# Notes on a Minibinder at the Trp99 Loop of a Rieske Domain

Trp99 is the landmark of this site: a broad aromatic side chain in a target loop, flanked by Pro98 and His100. The target is a Rieske 2Fe-2S domain-containing protein from Bacteria; domains of this family hold an iron-sulfur cluster with two cysteines and two histidines.

Around the loop, the surface is mixed. Met68, Leu70, Val96 and Phe88 offer nonpolar area, Arg29 carries a positive charge, and Glu66, Glu86 and Glu103 carry negative ones. Several backbone groups are also open to hydrogen bonds. A binder here has to satisfy all three kinds of surface.

Target sequence: MKASSDYSPGTSRPAGEYPVGQASDFSERQARVFVINGIEIGVYRRGSRFYAYRNTCPHQGGPVCEGMVLGKVEPNVEGDRTITGERFSEDLLHIVCPWHGYEYDLTTGRCVTDSRMRLRTHDVVQRGEELYVRA

The binder is a 67-residue helical minibinder. Its helix 2 begins near the Trp99 loop, and its helix 3 runs along the neighbouring strands.

Starting binder sequence: DREMLRLIRRRIRKYLDNTDPEKHPENAQEVFLKLMKEVGVTDRQLIERYYRLFNRFFNEELERRRQ

The predicted pose of the binder on its target:
Amino acid sequence: MKASSDYSPGTSRPAGEYPVGQASDFSERQARVFVINGIEIGVYRRGSRFYAYRNTCPHQGGPVCEGMVLGKVEPNVEGDRTITGERFSEDLLHIVCPWHGYEYDLTTGRCVTDSRMRLRTHDVVQRGEELYVRA
Amino acid sequence: DREMLRLIRRRIRKYLDNTDPEKHPENAQEVFLKLMKEVGVTDRQLIERYYRLFNRFFNEELERRRQ
Repeated sequence: MKASSDYSPGTSRPAGEYPVGQASDFSERQARVFVINGIEIGVYRRGSRFYAYRNTCPHQGGPVCEGMVLGKVEPNVEGDRTITGERFSEDLLHIVCPWHGYEYDLTTGRCVTDSRMRLRTHDVVQRGEELYVRA
Repeated sequence: DREMLRLIRRRIRKYLDNTDPEKHPENAQEVFLKLMKEVGVTDRQLIERYYRLFNRFFNEELERRRQ
């Protein structure tokens, strides 16, 4: 159990909200993974919004939230509309499973190559600087 | 860089030759990061670019082996 700086007493487990720290604890391209009711849940920050996903890749169970976050690959279109290679989006980010590299849209959890696969989503609630995950 | 691409493909083939694809293949990210350490690549932006290429080649090789 961590010291008091990461612990928020008074959160009701039957109400389904579990503290995961403060908004300032999160960086843009790396999840923080928490164990909530025996389930690993990764929490991502994207600007002023937060997204939480179960740390289980629907492909074969890999720890998806421990993977890198990369920009979406887009065609590099010149002004004459020719394509001269690829570029990486700064706005559209993908979570990349560390086992087999399956990619999921960071804000929706949907697999970019297989519409049948989606990360299991959990709500994030923010009250002031404090963050909670509904599980 | 053509030399980096050759190293990536060789490492992928070596890893998959020694791994049962019907089981949980080892963490491909870990394999990639070990390669970056071995070749001395430390720049974060370059690592992220090579990682995307690594995953592309990794999936291509997996698909080839299933056919």

Everything said here about structure and binding is computational inference, not laboratory observation. Each variant is compared with the parent sequence, meaning the best-ranked design up to that point.

## Helix 3 and the Met68 Backbone

The first variant combines N27Y, E48I and N55Y. In the parent sequence, binder Asn27 packs against target Pro98 and Trp99, Glu48 forms a salt bridge with Arg29 and touches Leu70, and Asn55 rests on Gly101. The predicted consequence for complex formation is a loss, so the parent sequence stands. The binder settles in a different pose: Tyr27 has no steady target contact, Ile48 packs on Leu70 and Val96, and Tyr55 reaches Pro63, Glu66 and Pro98, with a hydrogen bond to Glu66. The lost charge pair with Arg29 may contribute, but three substitutions arrive together and none can be singled out.

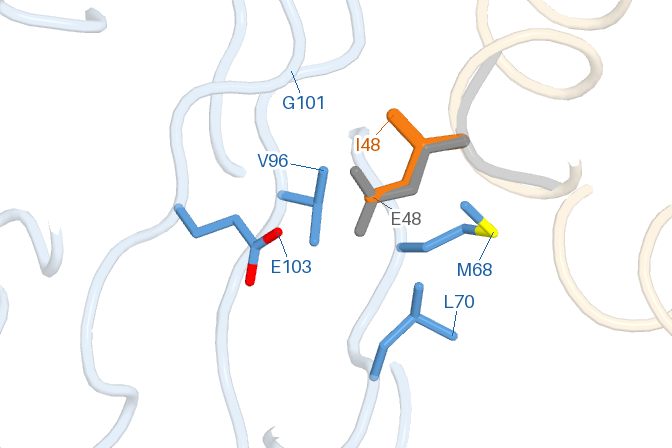
Close-up of E48I, old side chain gray, new one orange and target residues blue, with the old binder laid onto the new pose near Met68, Leu70, Val96, Gly101 and Glu103. Only one of the repeated predictions is pictured each time, with dashes for its possible hydrogen bonds; the text follows the consensus of the predictions, so the two can differ.

Next comes Q29H alone, in helix 2. The side chain of Gln29 hydrogen-bonds to the backbone of target Met68, while its own backbone bonds to that of Pro98, which it also packs against. The predicted affinity of the Q29H variant, set against the parent sequence, comes out far behind, and the substitution is dropped. The model no longer settles on a reliable pose, so there are no new contacts to read. A likely reason is that histidine does not replace the glutamine amide at the Met68 backbone.

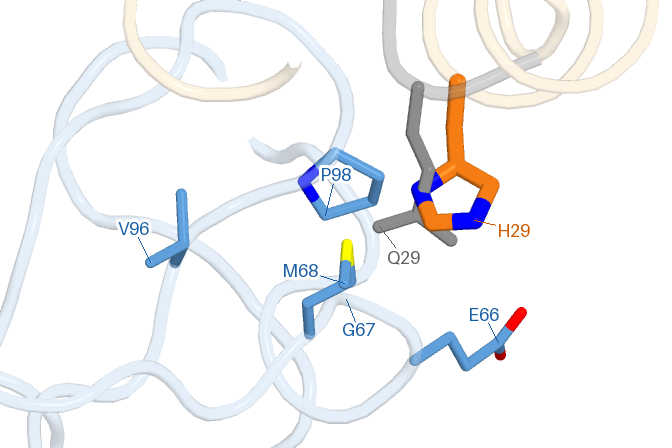
Close-up of Q29H beside target residues Glu66, Gly67, Met68, Val96 and Pro98.

The following variant pairs E48N with R52Y, both in helix 3. Glu48 holds Arg29 and touches Leu70. Arg52 packs on Leu70, Val73, Phe88 and Glu103, forms a salt bridge with Glu103, and hydrogen-bonds to the Gly71 backbone. In this variant, the bond with the target is predicted to be much weaker than in the parent sequence, which is kept. The pose changes again. Asn48 now hydrogen-bonds to the backbone of Met68, Val96 and Cys97 and packs on Val96, while Tyr52 lies against Pro63, Glu66 and Pro98. Both substitutions remove a charge that was paired with the target, a plausible cost that new polar contacts do not appear to repay.

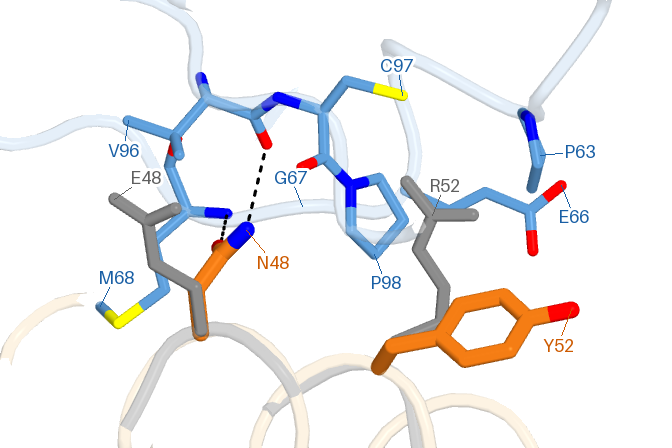
Close-up of R52Y and E48N, with the old binder laid onto the new pose, near Pro63, Glu66, Gly67, Met68, Val96, Cys97 and Pro98.

I47Y tests a neighbouring position on helix 3, where Ile47 only grazes Met68. The predicted consequence for complex formation is no real difference, and the parent sequence remains in place. Tyr47 does pack on Met68, and binder Phe32 joins it there. The likely reading is that one nonpolar contact surface has been exchanged for another of similar worth.

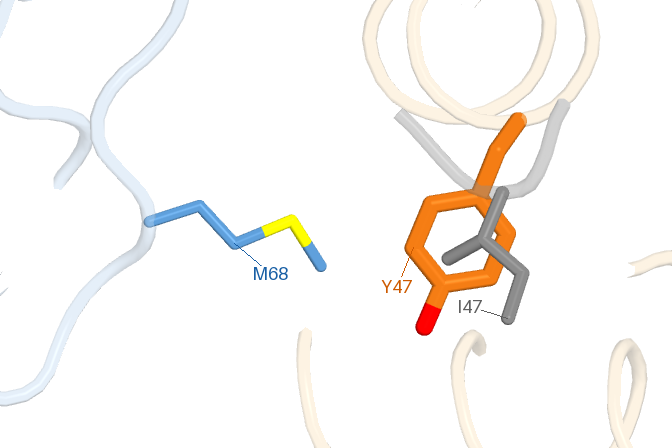
Close-up of I47Y beside target residue Met68.

## The Pro98, Trp99 and His100 Loop

Three substitutions come together here: E26Y, A28L and N59D. Glu26 makes only slight contact with Trp99, Ala28 forms backbone-to-backbone hydrogen bonds with Pro98 and Trp99, and Asn59 lightly meets His100. The predicted affinity of the variant, set against the parent sequence, comes out ahead, and all three substitutions are carried forward. Tyr26 now packs on His100. Leu28 keeps the backbone bonds and adds packing on Trp99 and His100, while Pro25 packs on Trp99. Asp59 has no steady contact, and His24 and Phe58 lose their places on Trp99 and His100 respectively. Larger side chains against the aromatic loop probably help, though the gain belongs to the set.

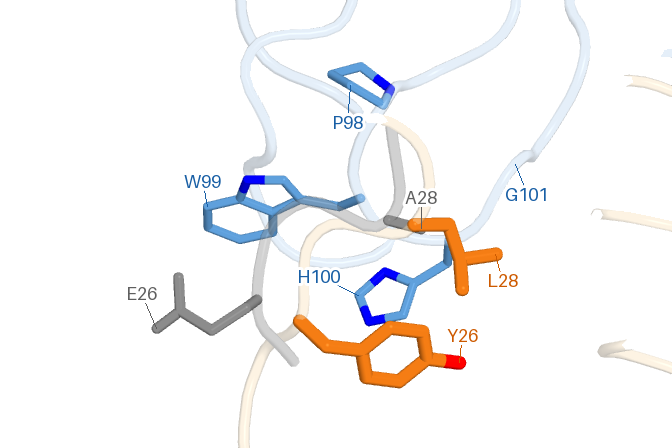
Close-up of A28L and E26Y beside target residues Pro98, Trp99, His100 and Gly101.

The next variant makes T19S and L28I. Thr19 has no steady target contact; Leu28 has the backbone bonds and packing just described. In this variant, the bond with the target is predicted to be stronger than in the parent sequence, so both substitutions are kept. Ser19 still touches nothing steadily. Ile28 retains the backbone bonds and its packing on His100 but not on Trp99, and Asn27 loses its contact with Pro98. The contacts therefore do not explain the improvement, nor do they show which substitution matters.

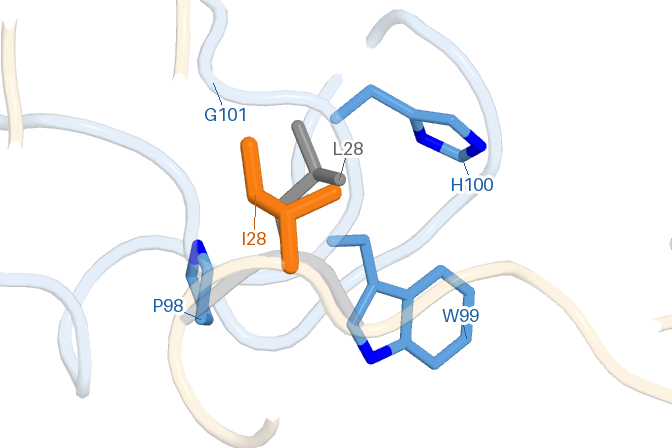
Close-up of L28I beside target residues Pro98, Trp99, His100 and Gly101.

P25S changes the loop just before helix 2, where Pro25 packs on Trp99. The predicted consequence for complex formation is a large loss, and Pro25 stays. Ser25 still packs on Trp99, so the contact list alone does not account for the result. Proline's rigid, nonpolar ring may suit this spot better than a small, flexible polar residue.

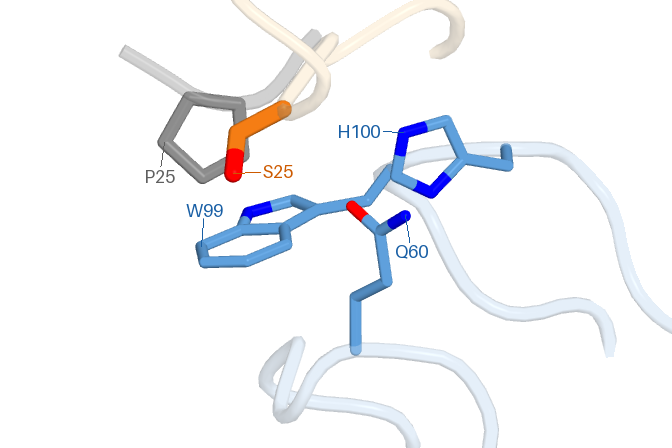
Close-up of P25S beside target residues Gln60, Trp99 and His100.

Another combined variant carries Y26H, Y51F and R56Q. Tyr26 packs on His100; Tyr51, on helix 3, packs on Met68, Leu70 and Val96; Arg56 forms a salt bridge with Glu86. The predicted affinity of this variant, set against the parent sequence, comes out behind, and none of its substitutions is adopted. His26 still packs on His100, Phe51 keeps Met68 and Val96 but not Leu70, and Gln56 has no steady contact. Asn55 gains a hydrogen bond to the Gly101 backbone. Losing the charge pair with Glu86 is one likely cost, but the three changes are not separated.

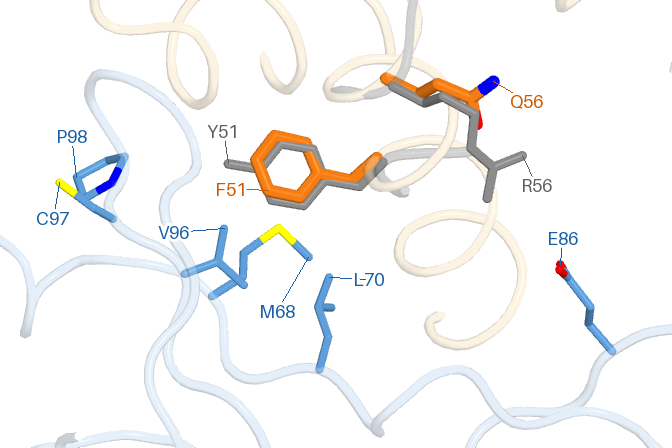
Close-up of Y51F and R56Q beside target residues Met68, Leu70, Glu86, Val96, Cys97 and Pro98.

## The Arg29 Corner

E48R isolates the position facing Arg29. Glu48 forms its salt bridge there and packs on Leu70. In the E48R variant, the bond with the target is predicted to be far weaker than in the parent sequence, and Glu48 is retained. Arg48 still packs on Leu70, and Phe32 and Leu33 gain contact with Met68, yet the salt bridge is gone. The simplest inference is charge: a positive side chain now sits where a negative one answered Arg29.

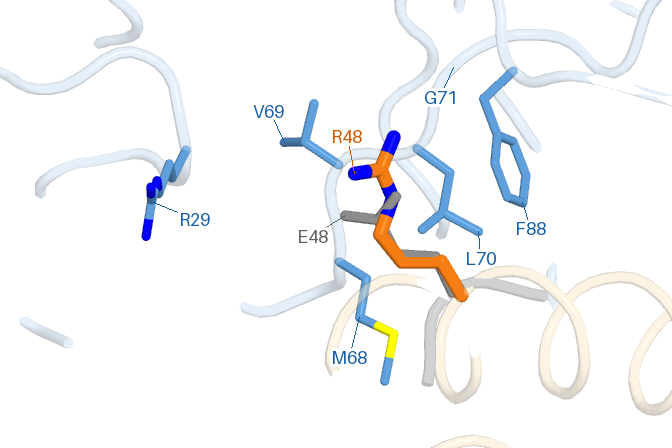
Close-up of E48R beside target residues Arg29, Met68, Val69, Leu70, Gly71 and Phe88.

The same corner is then altered by R44N with E48D. Arg44 places a like charge close to Arg29, while Glu48 has the contacts already described. The predicted consequence for complex formation is a large loss, and the parent sequence is unchanged. Locally, the contacts look good: Asn44 packs on Arg29, and Asp48 keeps the salt bridge, packs on Leu70 and Phe88, and hydrogen-bonds to the Gly71 backbone. Gln29 gains packing on Met68 and a hydrogen bond to the Val96 backbone, and Phe32 also meets Met68. However, Tyr26 leaves His100, Asn27 leaves Trp99, and Ile28 loses its backbone bond with Pro98. Weaker contact with the loop may outweigh the local gains; the two substitutions cannot be judged separately.

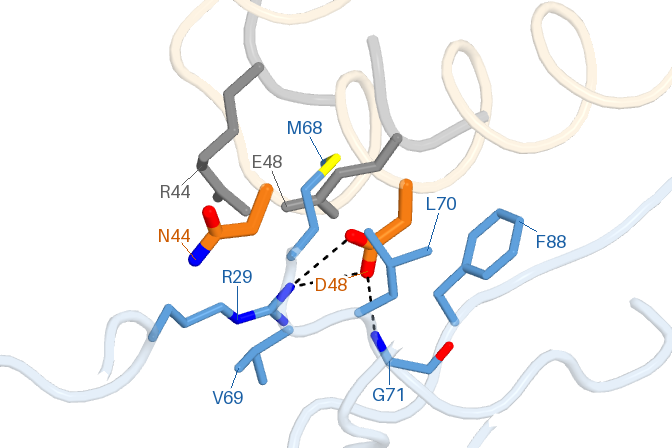
Close-up of E48D and R44N beside target residues Arg29, Met68, Val69, Leu70, Gly71 and Phe88.

## From Helix 2 Back to the Loop

Q29E returns to helix 2. In the current parent sequence, the Gln29 side chain hydrogen-bonds to the backbone of Glu66 and Met68 and packs on Gly67 and Pro98, while its backbone bonds to that of Pro98. The predicted affinity of the Q29E variant, set against the parent sequence, comes out far behind, and Gln29 stays. Again the model finds no dependable pose, so any replacement contacts are unknown. Like Q29H, this substitution removes the side-chain amide, which is the likely common fault.

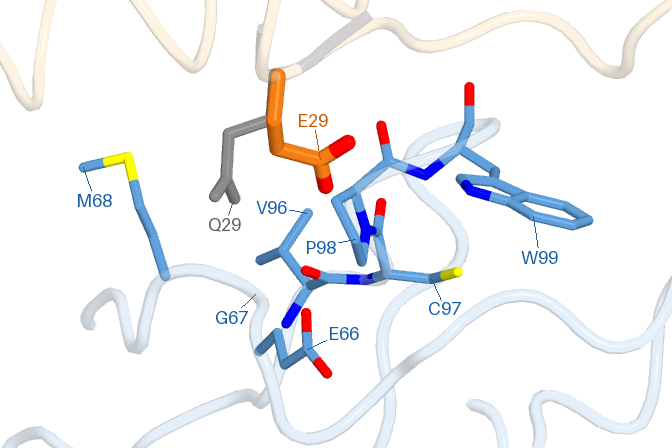
Close-up of Q29E, with the variant laid onto the earlier design's pose, near Glu66, Gly67, Met68, Val96, Cys97, Pro98 and Trp99.

Y26N tests the loop tyrosine by itself, starting from Tyr26 packed on His100. In the Y26N variant, the bond with the target is predicted to be much weaker than in the parent sequence, and Tyr26 is kept. Asn26 still touches His100, but it is smaller, polar and without an aromatic ring, which probably makes it a poorer partner.

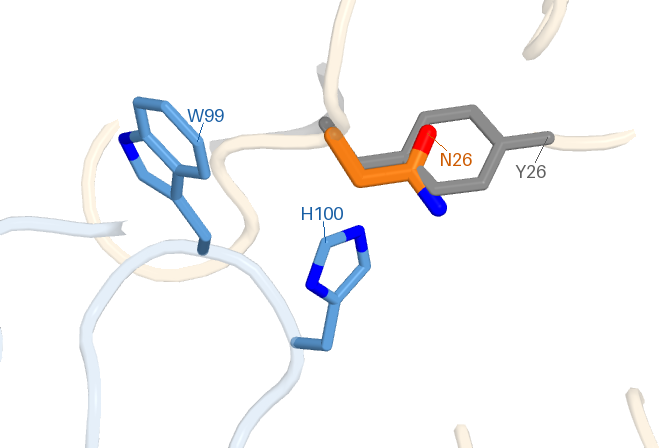
Close-up of Y26N beside target residues Trp99 and His100.

N27L and Y51F are then combined. Asn27 packs on Trp99, and Tyr51 on Met68, Leu70 and Val96. The predicted consequence for complex formation is a large loss, so neither substitution enters the parent sequence. Leu27 still packs on Trp99, while Phe51 loses Leu70. Elsewhere, Arg44 packs on Arg29 and Glu48 no longer forms its salt bridge with that residue. This lost charge pair may explain part of the drop, but not which substitution causes it.

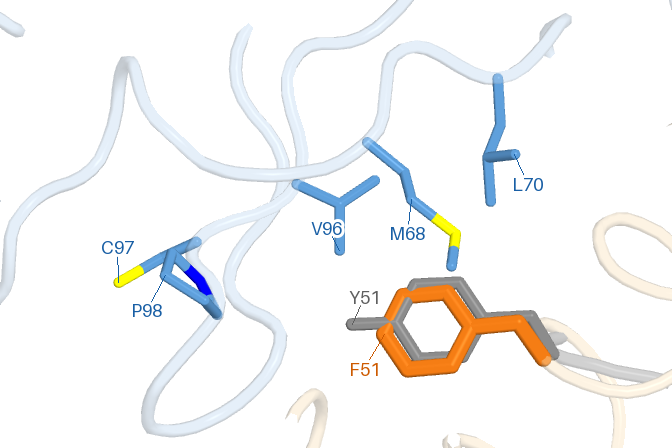
Close-up of Y51F beside target residues Met68, Leu70, Val96, Cys97 and Pro98.

## Val96 and the Strand Face

N55L alters helix 3 where Asn55 makes only faint contact with Val96. The predicted affinity of the N55L variant, set against the parent sequence, comes out ahead, and Leu55 is carried forward. It packs on Val96, and Arg44 no longer sits close to the like charge of Arg29. A nonpolar side chain probably suits nonpolar Val96 better than asparagine does.

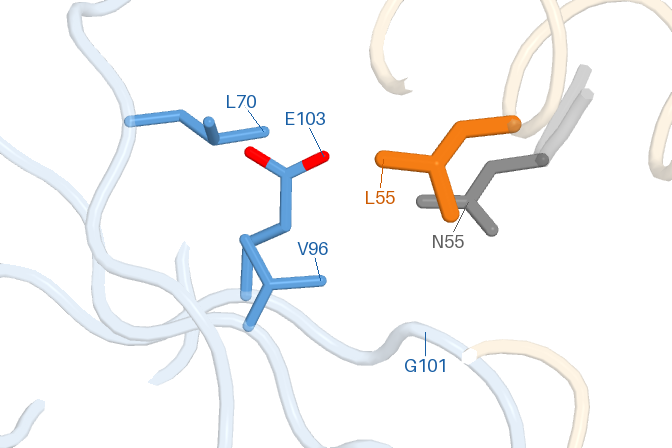
Close-up of N55L beside target residues Leu70, Val96, Gly101 and Glu103.

E48I and R52H change two charged helix 3 positions at once. Glu48 pairs with Arg29 and packs on Leu70; Arg52 pairs with Glu103, packs on Leu70, Val73 and Phe88, and hydrogen-bonds to the Gly71 backbone. In this variant, the bond with the target is predicted to be far weaker than in the parent sequence, which is retained. The pose is different: Ile48 packs on Val96 and Gly101, while His52 packs on Pro98 and Trp99 and hydrogen-bonds to the Pro98 backbone. The loss of both salt bridges is a reasonable explanation for the pair.

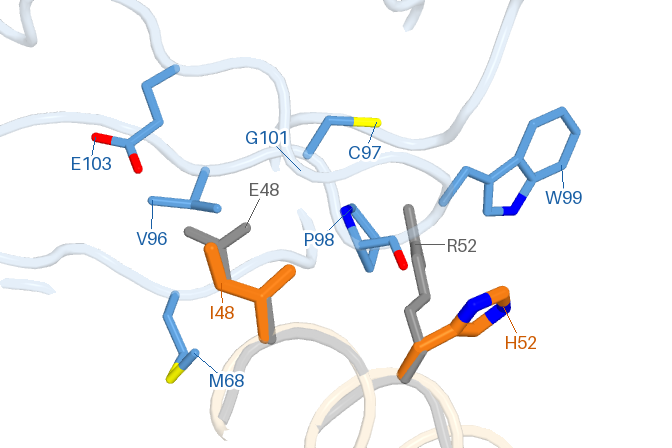
Close-up of R52H and E48I, with the old binder laid onto the new pose, near Met68, Val96, Cys97, Pro98, Trp99, Gly101 and Glu103.

Y51R replaces the helix 3 tyrosine, which here packs on Met68 and Leu70. The predicted consequence for complex formation is a loss, and Tyr51 remains. Arg51 packs on the same two residues, so the contacts themselves do not separate the designs. A positive charge against this nonpolar patch is a likely disadvantage.

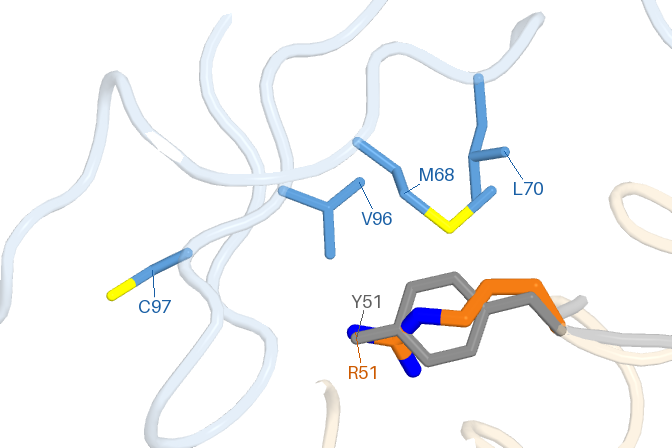
Close-up of Y51R beside target residues Met68, Leu70, Val96 and Cys97.

The best design overall is therefore the N55L variant. Relative to the starting sequence it carries T19S, E26Y, A28I, N55L and N59D, and it is predicted to bind far better.

Final binder sequence: DREMLRLIRRRIRKYLDNSDPEKHPYNIQEVFLKLMKEVGVTDRQLIERYYRLFLRFFDEELERRRQ

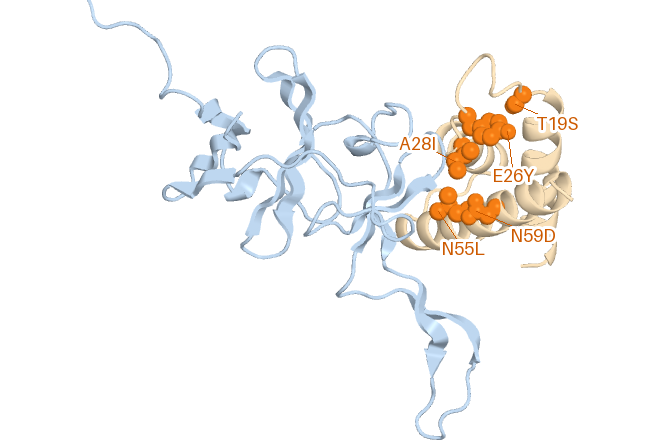
The whole final complex, target pale blue and binder pale orange, with the side chains that differ from the start as orange spheres.

## What This Target Wants from a Binder

At the Trp99 loop, the predictions favor Pro25 on Trp99 and an aromatic Tyr26 on His100; replacing either alone with a small polar residue costs heavily. Ile28 belongs to the best design, but its benefit is not separated from that of T19S. Asn27 also meets Trp99, and its replacements fare poorly only in combinations.

Gln29 is the clearest polar requirement. Its side chain serves the backbone of Glu66 and Met68, and neither histidine nor glutamate is a predicted substitute.

On helix 3, the predictions favor charges that answer the target's: Glu48 for Arg29, Arg52 for Glu103 and Arg56 for Glu86. Only the reversal at position 48 is tested alone; the evidence at 52 and 56 comes from combined substitutions. Even a retained salt bridge is no guarantee, as the variant with Asp48 shows.

The nonpolar strand face favors Leu55 against Val96 and Tyr51 against Met68 and Leu70. Arginine at 51 is predicted to be worse, while the case against phenylalanine is less certain because it never appears alone. Position 47 seems tolerant of tyrosine.

What to avoid, then, is a positive charge facing Arg29, loss of the Gln29 amide, and small polar replacements at the loop. New contacts should also be weighed against those they displace: several variants gain local contacts and are still predicted to bind less well.